Side chains at the interface of a minibinder and a DUF2795 protein

Our target is a DUF2795 domain-containing protein, or possibly a single domain of it. The site combines two loops with a neighbouring helical surface.

Here is the target: MAARPPQNDTSEPDSIEFGIAALADDVDTADIDYPADATEITRALDDVSVPIDAAGNTVAISDALAAAPKDRFDSRRDLLETLHPVFEEFRAKASKSLMGRLRSLVPF

And here is the starting binder, 79 residues long: GKKLKLKYVEFDGDEDEDVELIKVEIIDDDDDDDTIEVRFTFKYNGRTYIFDSFVESDKYSYSFNIAPGLRVTVNLKLQ

The two are predicted to dock like this:
């Protein structure tokens, strides 16, 4: 409510997106001209931190792109599909590290 | 491309967590045949969450870490 007052006629974020679903919203708002490389995407997204799970953990898009197997993307789908396993890996690390919940605050 | 239909869904948490699957949707943007984008809507701790996954059309069971210490298994069948 307070974080997104309805000044732009968008009404109802009763649901919280994370991972690719959240990234897709940011990508749709950004004006990215494909093909685009990781630097262009990071700049277009203003290095936004993307929520990656239901616990509120986030990853900056620059960190996600650094972990990707390539740094150049031909389309929106290419970007999302490439980052999907990257976000899964970050989520898995946070989940497997039961004792390392403190470590998830420091990504190395 | 052929439209896929969700034939069967079962949602199992690892523990007695307050997790409830609300909806599973196939997002129709995958004419590639290798992967299908699927959107999960679930309730957890009184809040509703959405996440997407790219799943393989011939796989039946998927496990997701949705929060630290919370892993869910989703059994689904695509047609």
């Amino acid at each position: 409510m307070a974080a997104r007052p309805p000044q732009n006629d968008t009404s109802e974020p009763d649901s919280i997106e994370f991972g690719i679903a959240a990234l897709a919203d940011d990508v749709d708002t950004a004006d990215i001209d494909y093909p685009a490389d990781a630097t262009e995407i990071t700049r277009a997204l203003d290095d936004v931190s993307v929520p990656i799970d239901a616990a509120g953990n986030t990853v900056a898009i620059s960190d996600a792109l650094a972990a990707a197997p390539k740094d150049r993307f031909d389309s929106r789908r290419d970007l999302l599909e490439t980052l999907h396993p990257v976000f899964e890996e970050f989520r898995a690390k946070a989940s497997k590290s039961l004792m390392g919940r403190l470590r998830s605050l420091v990504p190395f | 491309g052929k439209k896929l239909k969700l034939k069967y869904v079962e949602f199992d948490g690892d523990e007695d967590e307050d997790v409830e699957l609300i909806k599973v949707e196939i997002i129709d943007d995958d004419d590639d045949d290798d992967t299908i984008e699927v959107r999960f809507t679930f309730k957890y701790n009184g809040r509703t969450y959405i996440f997407d996954s790219f799943v393989e059309s011939d796989k039946y069971s998927y496990s997701f870490n949705i929060a630290p210490g919370l892993r869910v298994t989703v059994n689904l069948k695509l047609q």

On the target, one loop runs from D14 to F18 and leads into helical I20 and A21, while the other includes A54 and A55. The helical surface also offers R77, L80, E81, H84, E88, R91, A92 and S95. The binder meets these mainly with its third, fourth and fifth strands.

Nothing here has been tested at the bench: structures and effects on binding are all model predictions. We compare each design with the working design, the best so far, which is initially the starting binder.

1. We begin with S53E. This binder serine, on strand 4, hydrogen-bonds to the target's H84. The modelled interface deteriorates, so serine stays. Glutamate keeps the bond and packs against H84, but it sits near the target's E88, and the binder loses backbone hydrogen bonds to R91 and S95. Repulsion between the acids is a likely cause.

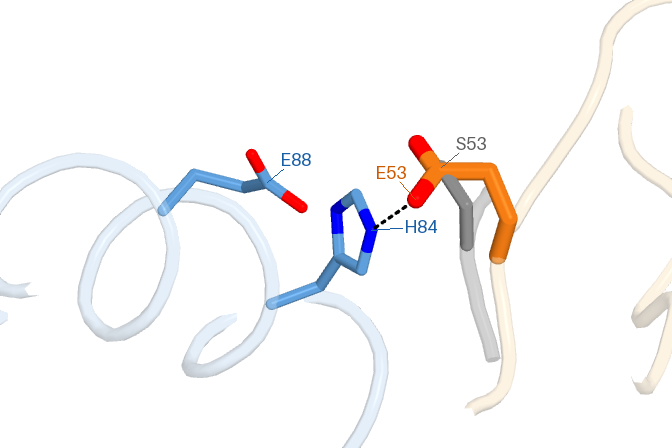
S53E beside target H84 and E88, with the old side chain gray, the new one orange and target residues blue. Here and below, any dashes link polar atoms that lie close in one sampled model; the description keeps to bonds found in a majority of the models.

2. Next come N65L and L70F together. The binder's N65 touches target A92 and bonds through its backbone to R91, while L70 has no lasting target contact. Predicted binding is essentially unchanged, and neither mutation is kept. Leucine preserves what N65 did, and F70 also stays clear of the target, which suggests the asparagine's amide is dispensable.

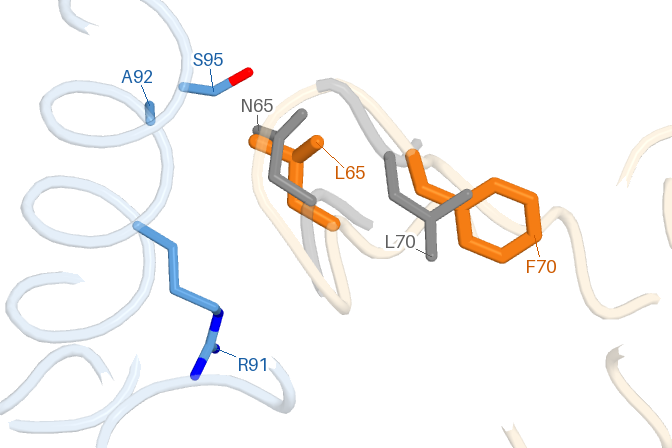
N65L and L70F, with target R91, A92 and S95.

3. This design pairs N65P with I66L. Alongside N65 on strand 5, the binder's I66 rests on target F18 and bonds backbone to backbone with A54. The modelled interface improves, and both mutations enter the working design. P65 packs on R91, giving up the hydrogen bond, and L66 keeps the A54 bond but leaves F18. Binder F54 and A67 gain contacts with target I20 and A54, respectively, while the bond to S95 goes. Proline's rigidity may help seat the strand, but we cannot credit either mutation separately.

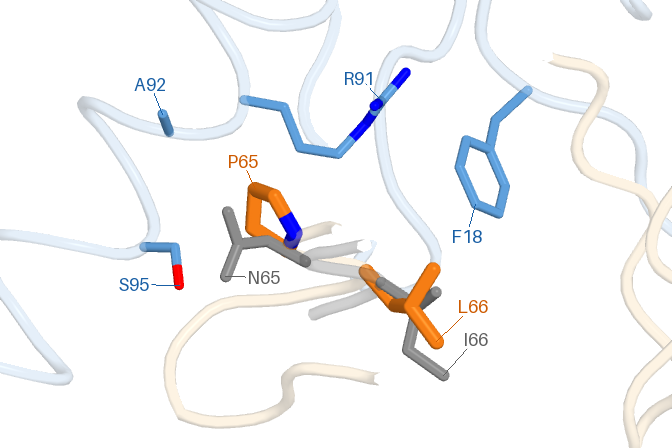
N65P and I66L, with target F18, R91, A92 and S95.

4. Now consider Y49L, on strand 4. The tyrosine lies against target I16, F18 and A54 and hydrogen-bonds to the backbone of A54, bridging the loops. The result is a large predicted loss, and we retain tyrosine. Leucine touches the same residues but cannot make that bond, and binder F42 comes away from F18 and A54. Hydrophobicity alone seems insufficient here.

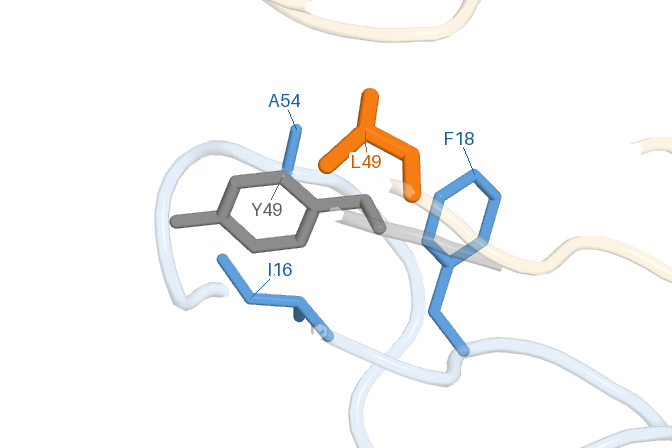
Y49L among target I16, F18 and A54.

5. F51L replaces a binder ring that packs against target F18 and R91. This is expected to hurt, so the working design stands. Leucine only grazes those residues, binder F42 loses its contacts, and Y49 loses its bond to A54. The broad ring probably fills space that keeps the surrounding cluster in place.

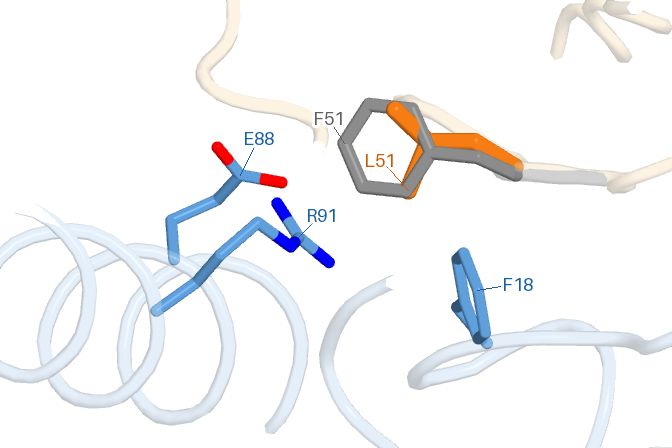
F51L with target F18, E88 and R91.

6. F42Y adds a hydroxyl to a strand 3 ring that contacts target F18 and A54. The mutation is computed to be strongly unfavorable and is dropped. The model cannot place this binder reliably, so we have no new contacts to read. Perhaps the hydroxyl finds neither room nor a polar partner.

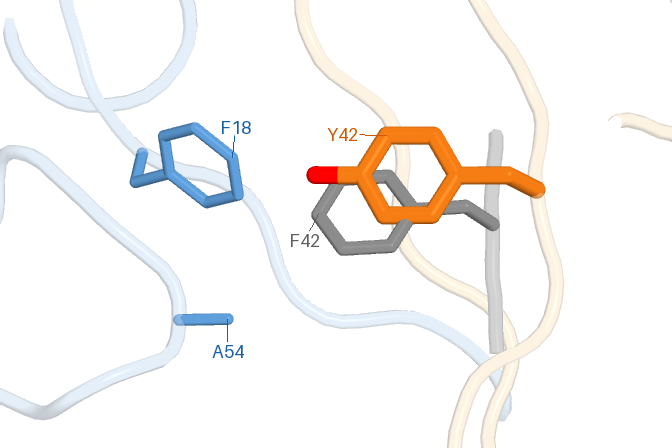
F42Y near target F18 and A54.

7. With I50V we trim a methyl group. The binder's isoleucine touches target S15 and E17, while its backbone pairs with I16 and F18. The modelled interface deteriorates sharply, and isoleucine remains. Valine holds the backbone pairing and the E17 contact but no longer reaches S15; binder F42 also leaves A54, and F54 leaves I20. The extra length may steady the paired segments.

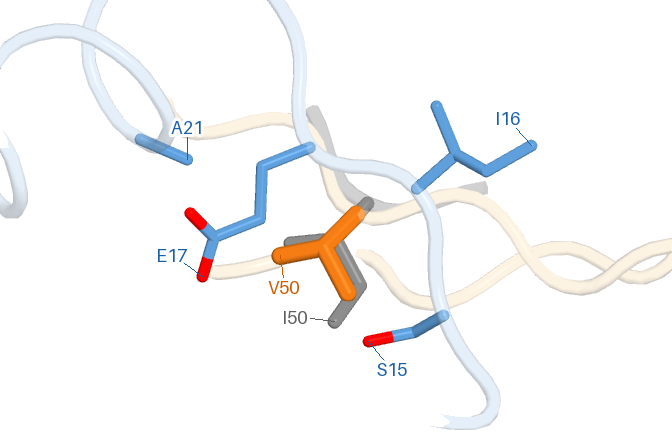
I50V with target S15, I16, E17 and A21.

8. T48N lies along the same strand, where threonine contacts target S15 and pairs its backbone with I16. We get a large predicted loss and keep threonine. Asparagine preserves both interactions and even adds a backbone bond to D14, yet binder F42 loses its packing and Y49 its bond to A54. Threonine's branched side chain suits strands better, which may matter more than an added hydrogen bond.

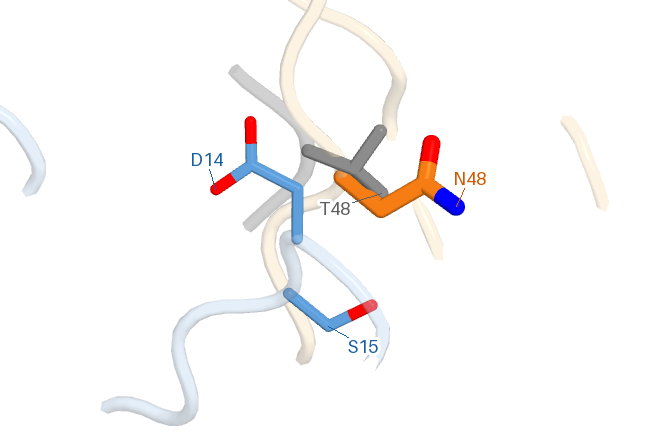
T48N beside target D14 and S15.

9. Y44K changes a strand 3 tyrosine that rests on target A54. The mutation is expected to help, and it joins the working design. Lysine hardly reaches A54 and makes no new steady contact, so the contacts do not explain the gain. A positive charge might suit the acidic residues of the target's loops, but that is conjecture.

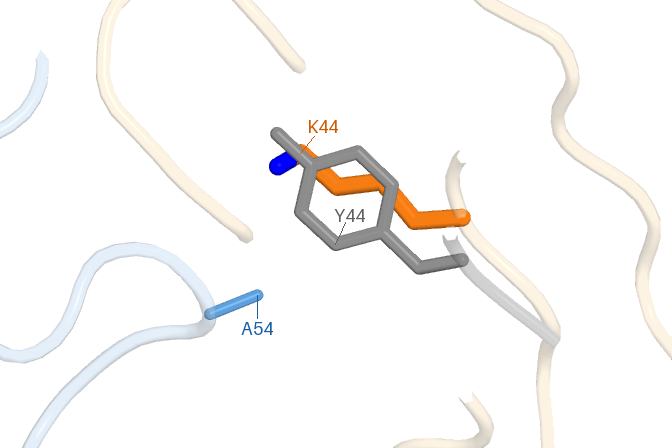
Y44K near target A54.

10. E15Q neutralizes a binder loop residue with no persistent target contact. The prediction scarcely moves, and we leave the glutamate. Glutamine makes no contact either, although binder F64 slips off target E88. This charge appears to matter little at the interface.

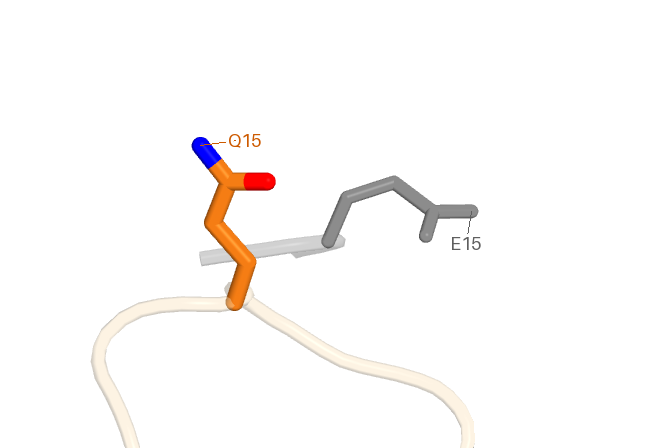
E15Q, with no target residue near enough to draw.

11. Here Y49L is combined with F51N, replacing the tyrosine that bridges the target's loops and the phenylalanine on target F18. The pair is computed to be highly unfavorable, and neither is adopted. L49 loses F18 and the bond to A54, and binder F42 disengages. N51 still touches F18 and bonds to R91, and binder E37 gains a salt bridge to target R76. These polar additions apparently cannot make up for the disrupted aromatic cluster.

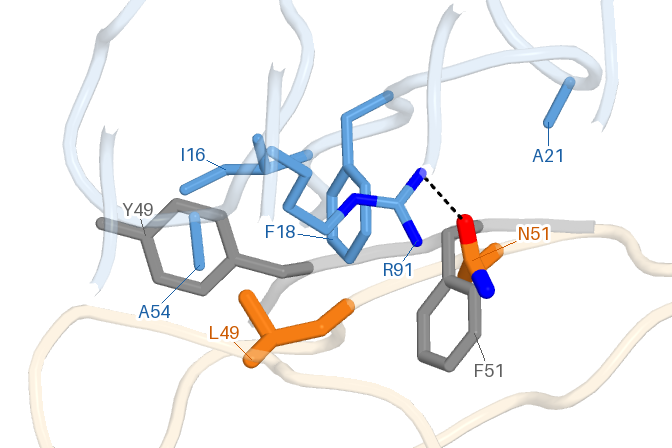
Y49L and F51N, with target I16, F18, A21, A54 and R91.

12. Now take F51N alone, changing only that ring against target F18. Again the predicted loss is large, so phenylalanine stays. Asparagine touches F18 and bonds to R91, but binder S53 loses its bond to H84 and F64 leaves E88. Together with F51L, this suggests that the position needs a large nonpolar surface, which leucine supplies partly and asparagine poorly.

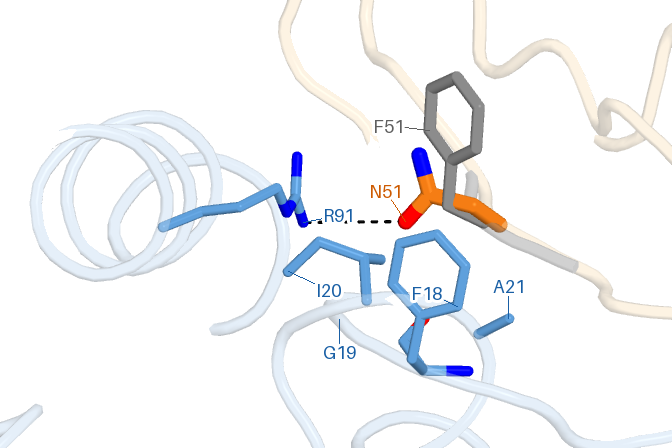
F51N with target F18, G19, I20, A21 and R91.

13. T35K takes us to strand 3, where threonine hydrogen-bonds to target R77 and E81 and also binds R77 through its backbone. The modelled interface is about as good as before, and the working design is unchanged. Lysine retains only the backbone bond and forms no salt bridge with E81. The threonine's side-chain bonds therefore seem to contribute little.

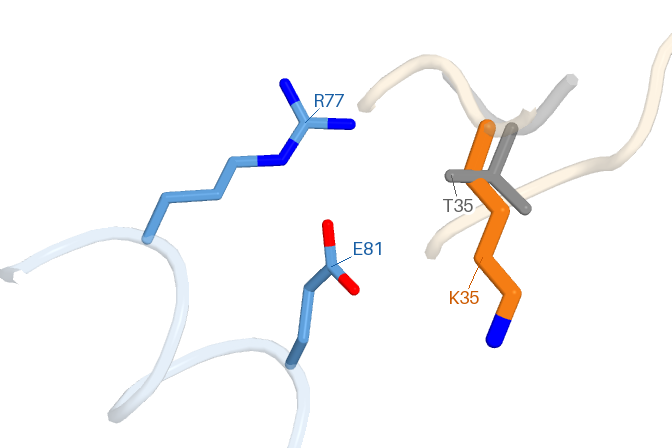
T35K beside target R77 and E81.

14. A67V enlarges a strand 5 alanine that sits against target A54. This is expected to hurt considerably, and alanine is retained. Valine still touches A54, and binder F51 picks up R91, but F42 loses its contacts and Y49 leaves F18. The added bulk plausibly wedges the aromatic cluster away from the target.

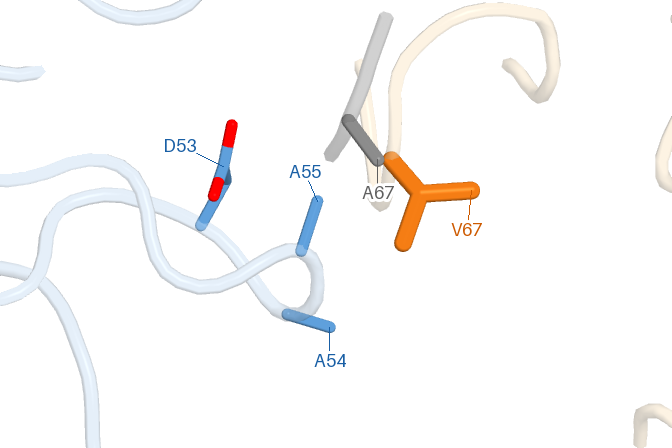
A67V against target D53, A54 and A55.

15. F54K alters the strand 4 ring nestled among target I20, R77, L80, E81 and H84. The prediction is strongly unfavorable, so we keep the ring. No dependable binding arrangement emerges for this design. Lysine probably cannot cover the nonpolar surfaces of I20 and L80, and its charge would lie near R77 as well as E81.

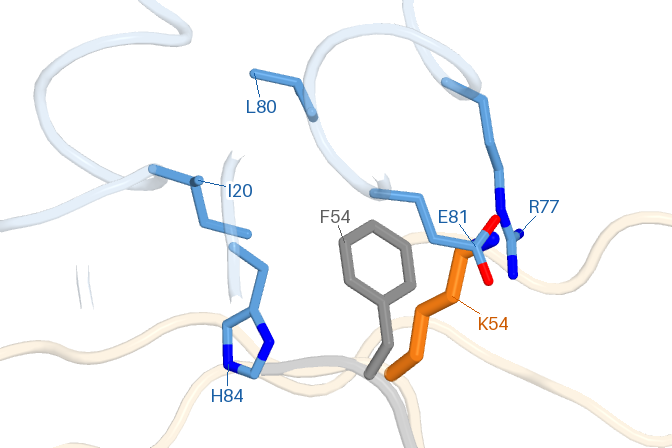
F54K laid onto the earlier design's pose, with target I20, R77, L80, E81 and H84.

16. We turn to D52N with F64L. The binder's D52 touches target I20 and A21, and its F64 packs on E88. The modelled interface deteriorates markedly, and both are discarded. N52 keeps its contacts, whereas L64 merely brushes E88. Binder F51 and L66 gain packing on R91 and F18, but D28 and F54 both lose target R77. The missing charge, the missing ring or both could be responsible.

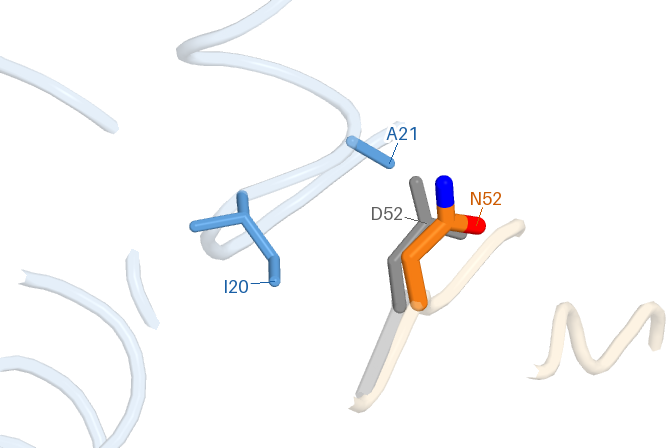
D52N beside target I20 and A21.

17. D28E is paired with F51N. The binder's D28, on strand 2, forms a salt bridge with target R77, and F51 lies on F18. A large predicted loss follows, leaving the working design as it was. E28 finds no stable partner, while N51 still touches F18. Since F51N is very unfavorable alone, we cannot tell what the broken salt bridge costs.

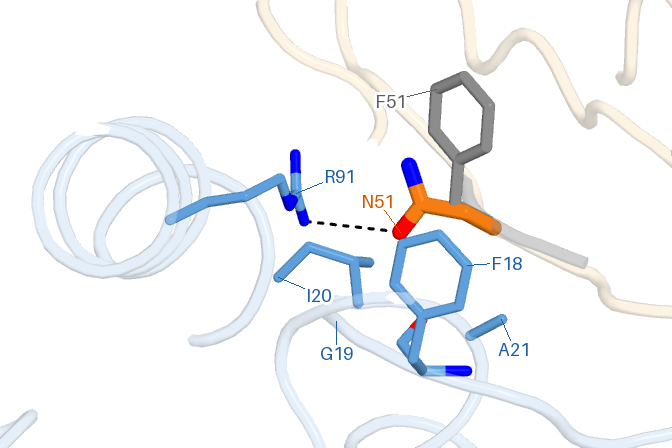
F51N shown with target F18, G19, I20, A21 and R91.

The best design overall is design 9, carrying Y44K, N65P and I66L. Its interface is confidently modelled, and its predicted binding is far better than the starting binder's.

Its sequence is: GKKLKLKYVEFDGDEDEDVELIKVEIIDDDDDDDTIEVRFTFKKNGRTYIFDSFVESDKYSYSFPLAPGLRVTVNLKLQ

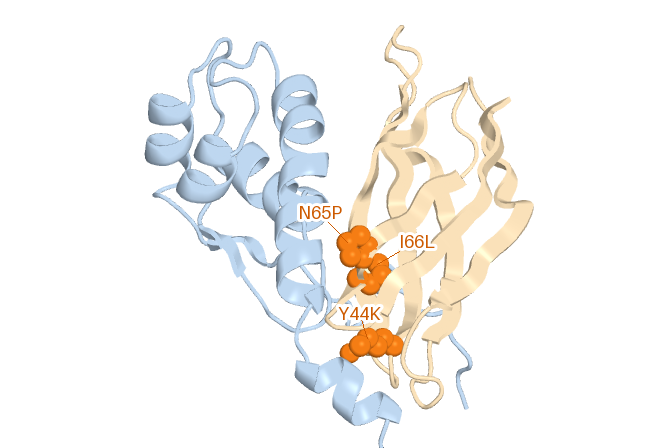
The whole final complex, with the target pale blue, the binder pale orange and side chains that differ from the start as orange spheres.

So what does this target want? The predictions favor a binder strand that pairs with the backbone of target I16 and F18, with branched T48 and full-length I50 along it. Around target F18 and A54 they favor an aromatic cluster: phenylalanine at binder positions 42 and 51, and tyrosine at 49, bonding to the backbone of A54. Beside it, binder position 67 does best small. On the helical surface, they favor phenylalanine at binder position 54, covering target I20 and L80, and serine over glutamate at 53, near target E88.

The predicted gains come at the edges of this core, from lysine at binder position 44 and from P65 with L66, while the mutations tried at 15, 35 and 70 make little difference. The predictions argue against shrinking the core rings, making them more polar or crowding target A54, even when a mutation brings a new hydrogen bond.